The target is an allene oxide cyclase barrel-like domain-containing protein from an unclassified Micromonospora.

Target sequence: MPETELTDIRAELAKEQEKESDANPISTRALATAAAVAAGRIEPHEVAGADVLAECIVLDGLTEVVEKMVIHAGPDGPGPGTIAEYTDALLDAEGQRVGTITGRAVVLDMLPHMWQLHRNVTEFPDGSLEAVGVVDATSIVQGLTATIPVTGLSGRYAGRTGFRTLVLTEGDDESPRYDVTIVLC

Starting minibinder sequence: SSKLTVVVYLGDLEVVVELPDSLPGGFEFIVEILEGLSSDEDVTEEDIKEIVKEAYERARERLRR

All structures and outcomes here are computed rather than measured, so every effect on binding is a prediction.

## Mutant K3H

The mutation K3H replaces a loop lysine near the binder's N terminus that only grazes target E67. No effect on affinity is expected. The histidine is just as marginal a neighbour of E67, which suggests that a positive charge here contributes little. The starting design remains the baseline.

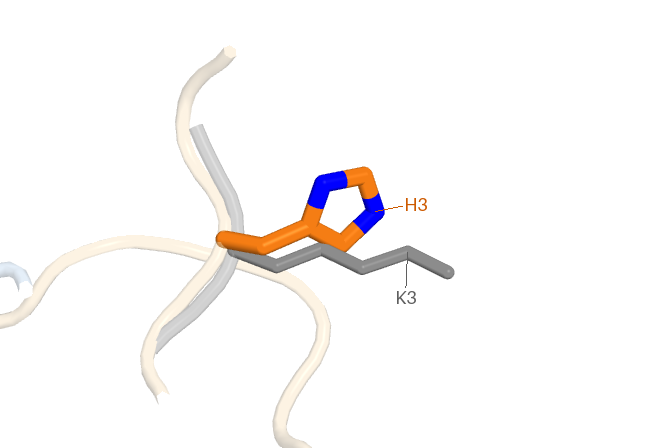
Close-up of K3H, with the old side chain gray and the new one orange; target residues, blue in other close-ups, are too distant to be drawn. Only one of the repeated predictions is pictured each time, with dashes for its possible hydrogen bonds; the text goes by what most predictions agree on, which may be fewer bonds.

## Mutant I30N

In the binder's first helix, I30N puts an asparagine in place of an isoleucine that rests against target strand residues M69 and A84. This mutant is predicted to bind far less tightly than the baseline and is set aside. It cannot be placed reliably on the target, so its contacts are unknown. A likely explanation is that a polar amide is costly to bury against nonpolar side chains that cannot replace its hydrogen bonds to water.

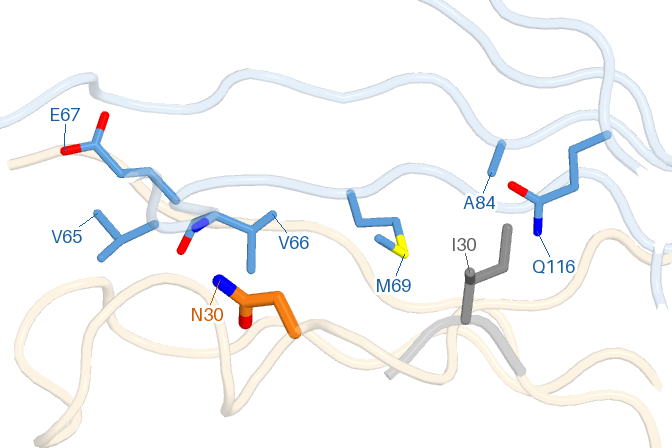
I30N laid onto the baseline's pose, with target V65, V66, E67, M69, A84 and Q116.

## Mutant L37T

Further along that helix, L37T exchanges a leucine lying against target loop residue P78 for threonine. The modelled interface is much less stable, and the leucine stays. The threonine still meets P78, but the backbone hydrogen bond between binder G25 and target E64 is lost. Shorter, more polar and less suited to a helix, threonine may cover the proline poorly and shift how the helix sits.

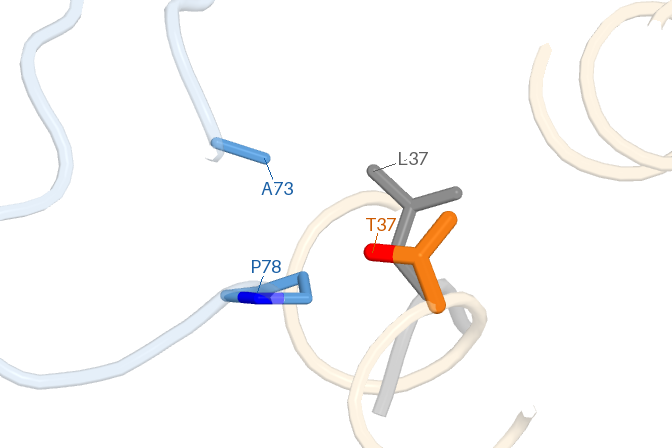
L37T beside target A73 and P78.

## Mutant V8A

The mutation V8A shortens a valine on the binder's first strand that makes only glancing contact with target I71. Under V8A, the interface is expected to become weaker, so the baseline is unchanged. The alanine also brushes I71, and the contacts alone do not explain the loss. Its smaller nonpolar surface and lower preference for strands may both contribute.

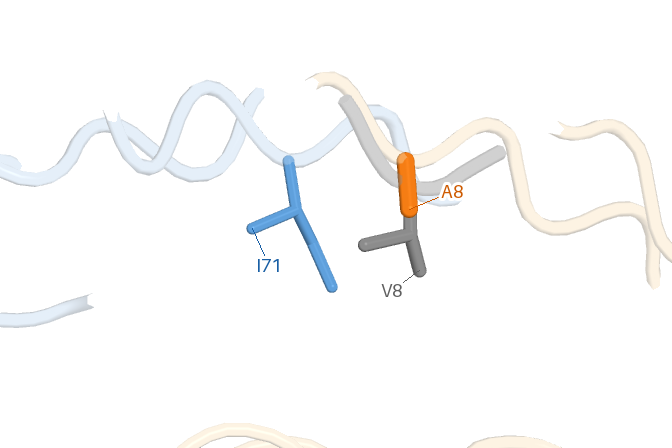
V8A beside target I71.

## Mutant I30F

With I30F, an aromatic ring replaces the binder's helical isoleucine that contacts target M69 and A84. The mutant is one to keep: it is predicted to bind better and becomes the baseline. The phenylalanine retains both contacts and also reaches target I71, V107, M114 and Q116, while binder L34 gains packing against target M110. The ring appears to fill a largely hydrophobic space that isoleucine only partly occupies, a reading that also fits the poor result with asparagine.

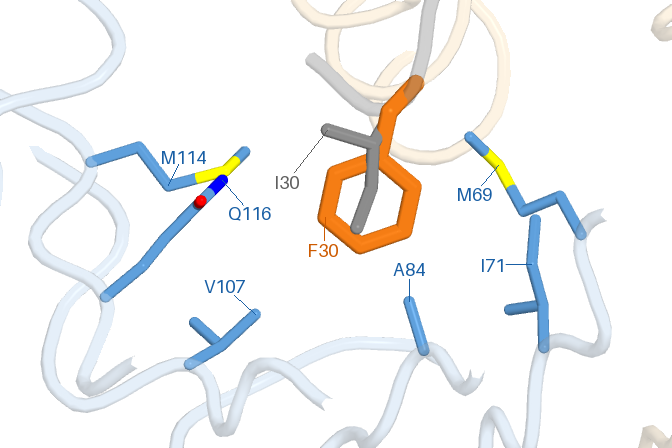
I30F among target M69, I71, A84, V107, M114 and Q116.

## Mutant R65Y

At the binder's C terminus, R65Y substitutes tyrosine for an arginine that lightly touches target E170. The predicted effect on affinity is negligible, and the mutation is not adopted. The tyrosine finds no lasting partner on the target. Although arginine and glutamate can form a salt bridge, such a loose encounter at the end of a chain is probably worth little.

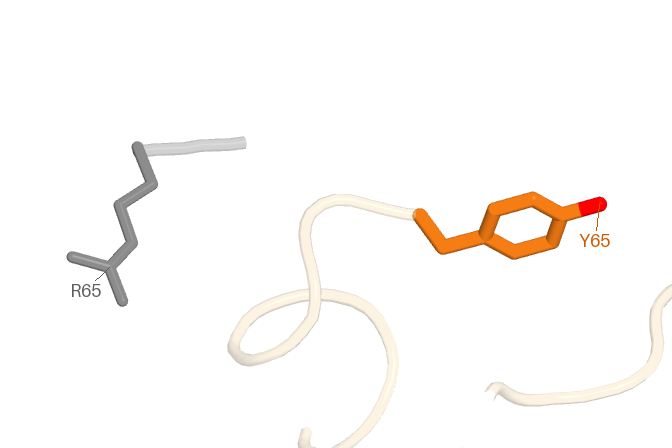
R65Y, with the baseline binder laid onto the mutant's pose and no target residue near enough to be drawn.

## Mutant L63M

In the binder's second helix, L63M changes a leucine that sits against target loop residue P176. The modelled complex holds together about as tightly as the baseline, which keeps its leucine. Methionine makes the same contact with P176, so this patch seems to accept either of two nonpolar side chains of similar size.

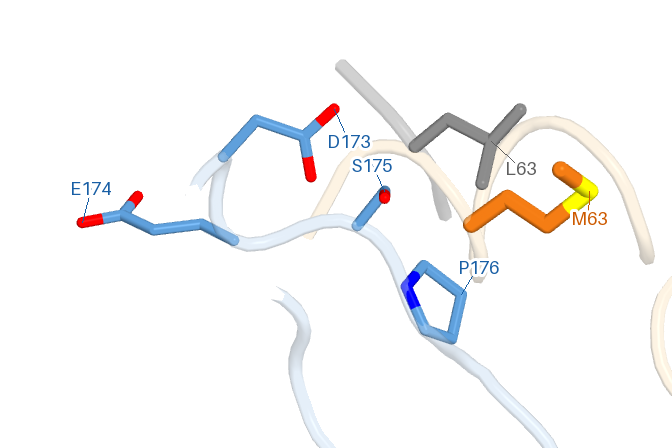
L63M beside target D173, E174, S175 and P176.

## Mutant R62N

The neighbouring mutation R62N removes a binder arginine that skims target V141, L168 and P176. The predicted interface is plausibly as stable as before, and the baseline stands. The shorter asparagine has no persistent contact with the target, implying that the arginine's faint contacts add little.

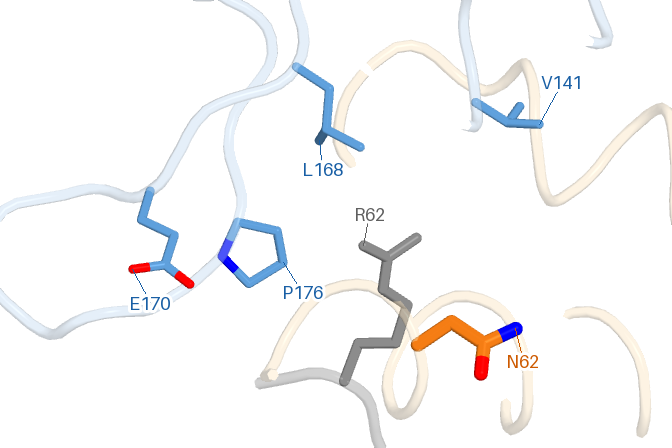
R62N with target V141, L168, E170 and P176.

## Mutant V8I

The mutation V8I adds one carbon to the binder's strand valine, which only just reaches target I71. Under V8I, the interface is predicted to become stronger, and the baseline now carries I30F+V8I. The isoleucine packs properly against I71, and elsewhere binder E28 gains a hydrogen bond and packing with target Y178. Isoleucine keeps the β-branching that suits a strand while extending its nonpolar reach, which would account for the trend from alanine through valine. The new contacts at E28 may contribute as well.

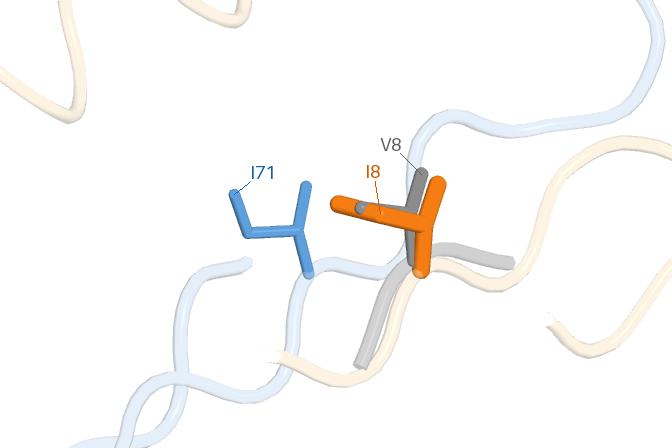
V8I beside target I71.

## Mutant K3R

With K3R, arginine replaces the binder's loop lysine at the fringe of target E67. No change in affinity is expected, and the lysine is retained. The arginine likewise makes only slight contact with E67. Since lysine, histidine and arginine behave alike, this side chain probably lies outside the working interface.

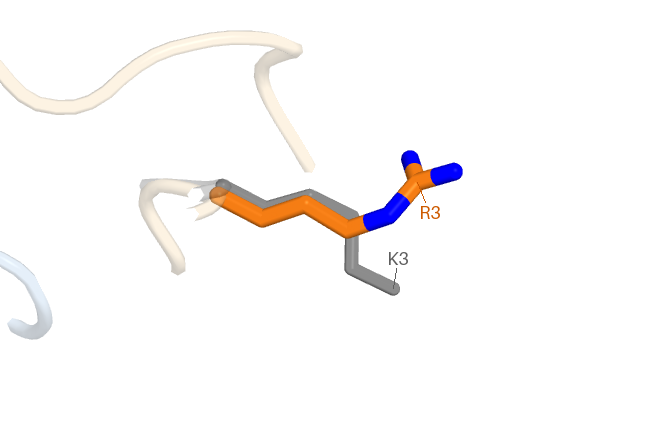
K3R, with no target residue close enough to be drawn.

## Mutant L10V

At the end of the binder's first strand, L10V trims a leucine that leans on target loop residue A73. The mutant brings neither gain nor loss in predicted binding and is not carried forward. The valine scarcely reaches A73, so close packing against that small side chain appears dispensable.

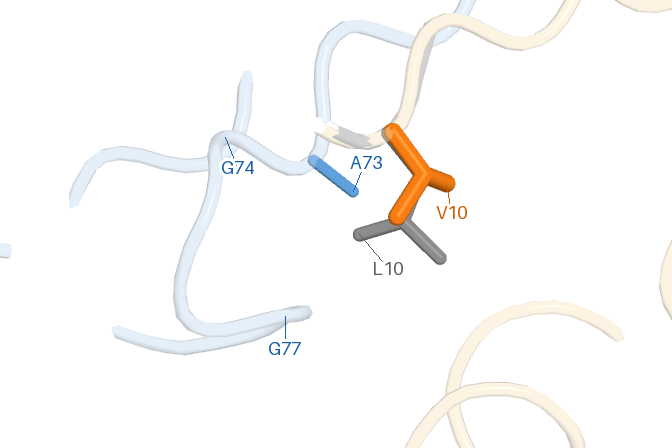
L10V near target A73, G74 and G77.

## Mutant G25Y

In the loop before the binder's first helix, G25Y places a tyrosine where glycine forms a backbone hydrogen bond with target E64. The mutant is predicted to bind less tightly than the baseline, and the glycine is kept. The tyrosine lies against target Y178, but the hydrogen bond disappears, as does the contact of binder P24 with target R177. New packing of binder F27 and F29 against target Q116 and M69, respectively, does not make up the difference. Glycine probably allows a close backbone approach that a bulky residue prevents.

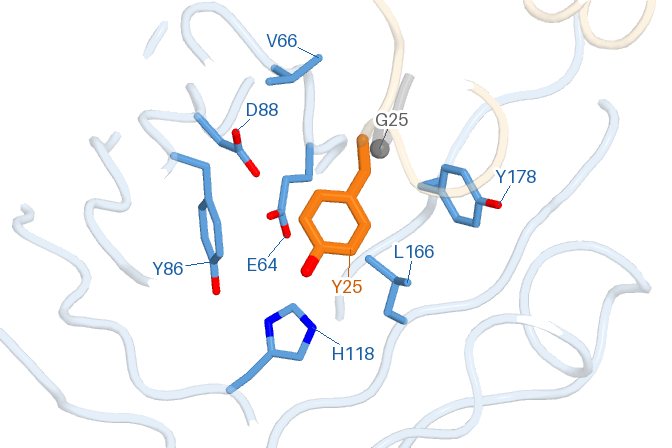
G25Y among target E64, V66, Y86, D88, H118, L166 and Y178.

## Mutant I8K

The mutation I8K introduces lysine where the binder's strand isoleucine packs against target I71. The interface is predicted to be far less stable, and the isoleucine stays. No dependable bound arrangement emerges, so the lysine's contacts cannot be described. Its charge is presumably ill suited to the nonpolar I71, and like alanine it lacks the β-branching of the two residues that fare better here.

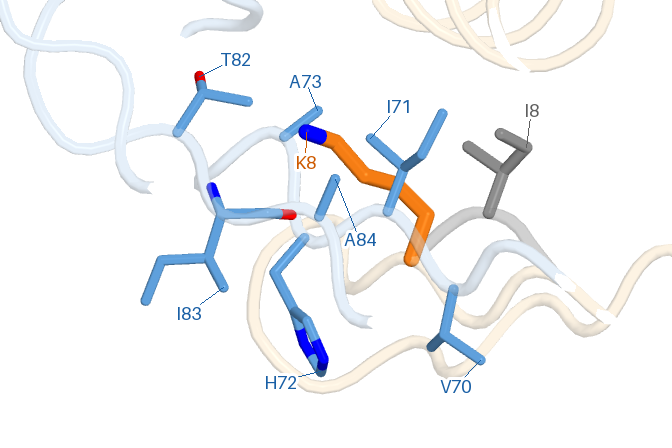
I8K laid onto the baseline's pose, with target V70 to A73 and T82 to A84.

## Mutant F29Y

In the binder's first helix, F29Y adds a hydroxyl to a phenylalanine that, in the baseline, only brushes target M69. Under F29Y, the interface is expected to become much weaker, and the mutation is discarded. The tyrosine holds no steady contact with the target, and binder S2 loses its hydrogen bond to target E67, although binder T5 and F27 gain packing against target K68 and V135, respectively. These changes do not readily explain so large a loss. The hydroxyl may be poorly accommodated and alter how the binder sits.

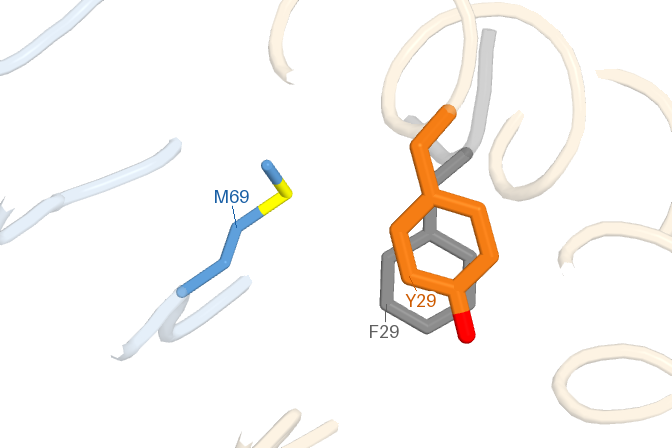
F29Y beside target M69.

## Mutant Y9R

The mutation Y9R replaces a binder strand tyrosine that packs against target V70 and H72 and forms backbone hydrogen bonds with target I71 and A73. The mutant offers no predicted gain or loss in binding, so the baseline stands. The arginine gives up V70 but preserves the H72 contact and both hydrogen bonds. This position seems to act mainly through its backbone, with the long arginine side chain supplying some of the ring's packing.

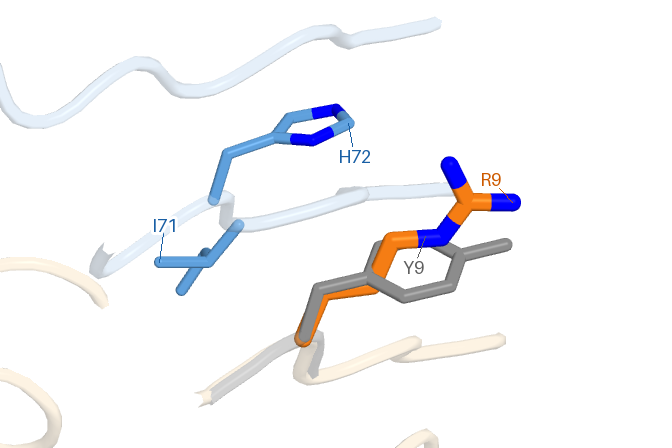
Y9R beside target I71 and H72, with the baseline binder laid onto the mutant's pose.

## Mutant L10Y

With L10Y, tyrosine takes the place of the binder leucine next to target A73. Essentially no effect on affinity is predicted, and the leucine remains. The ring settles against target G77 instead. Together with the valine result, this suggests that the target loop tolerates side chains of different sizes without favoring any of those tried.

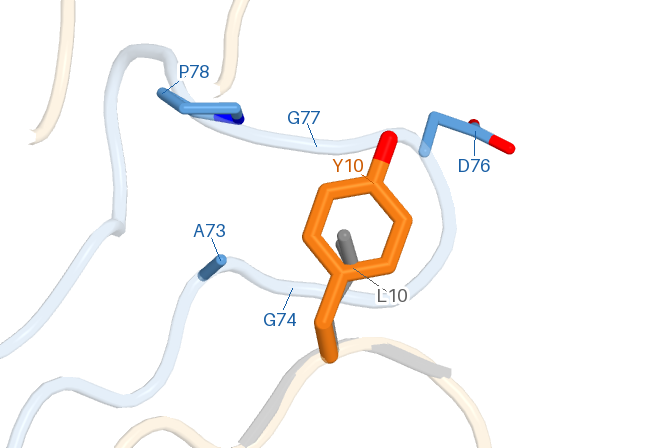
L10Y with target A73, G74, D76, G77 and P78.

## Mutant E28W

In the binder's first helix, E28W substitutes tryptophan for a glutamate that packs against target V141 and Y178 and hydrogen-bonds to the latter. The modelled complex is less tightly bound than the baseline, so the glutamate is retained. The tryptophan keeps V141 but loses both interactions with Y178. A carboxylate can accept a hydrogen bond from a tyrosine hydroxyl, and the larger indole apparently offers nothing of equal value.

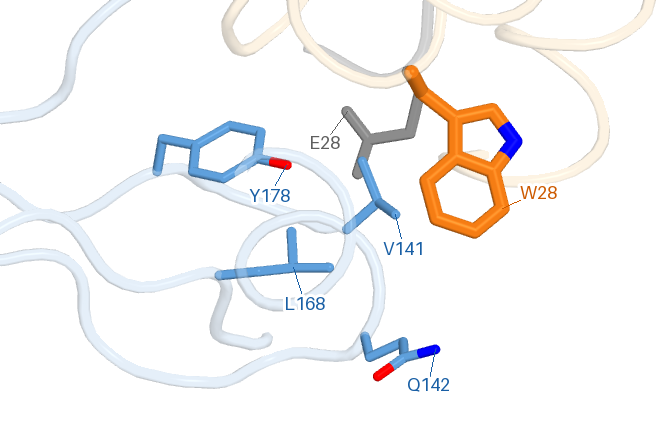
E28W among target V141, Q142, L168 and Y178.

## The preferred design and its interface

The best design overall carries V8I+I30F. It is predicted to bind far better than the starting design, and its interface is modelled with confidence.

Final minibinder sequence: SSKLTVVIYLGDLEVVVELPDSLPGGFEFFVEILEGLSSDEDVTEEDIKEIVKEAYERARERLRR

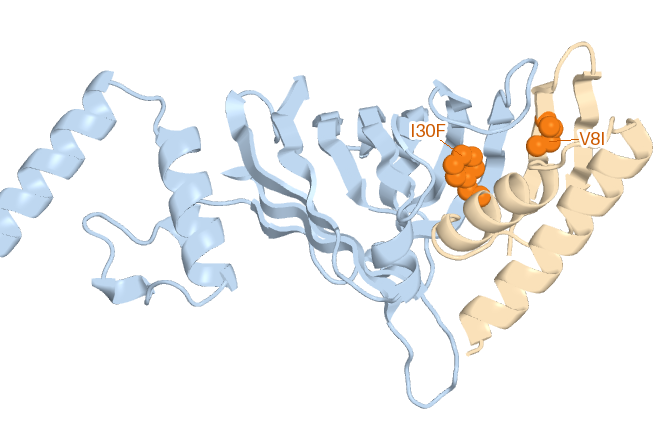
The whole final complex, with the target pale blue, the binder pale orange and the side chains changed by V8I+I30F as orange spheres.

The predictions favor a binder that pairs a strand with the target's sheet and lays a hydrophobic helix face beside it. Binder T5, V7 and Y9 form backbone hydrogen bonds along target E67, M69, I71 and A73, while binder L23 and G25 extend the pairing to target V66 and E64. Within the binder strand, position 8 favors a β-branched nonpolar residue, with isoleucine the best of those tried.

On the binder's first helix, the predictions favor phenylalanine at 30, facing target M69, I71, A84, V107 and M114, leucine at 37 against target P78, and glutamate at 28 to hydrogen-bond with target Y178. Binder F27, V31, I33 and L34 complete the nonpolar face, although no mutant tests them. Binder positions 3, 10, 62, 63 and 65, and the side chain at 9, are indifferent to the replacements tried. The changes to avoid in the binder, according to the predictions, are small polar residues at 30 or 37, alanine or lysine at 8, tyrosine in place of G25 or F29, and tryptophan in place of E28.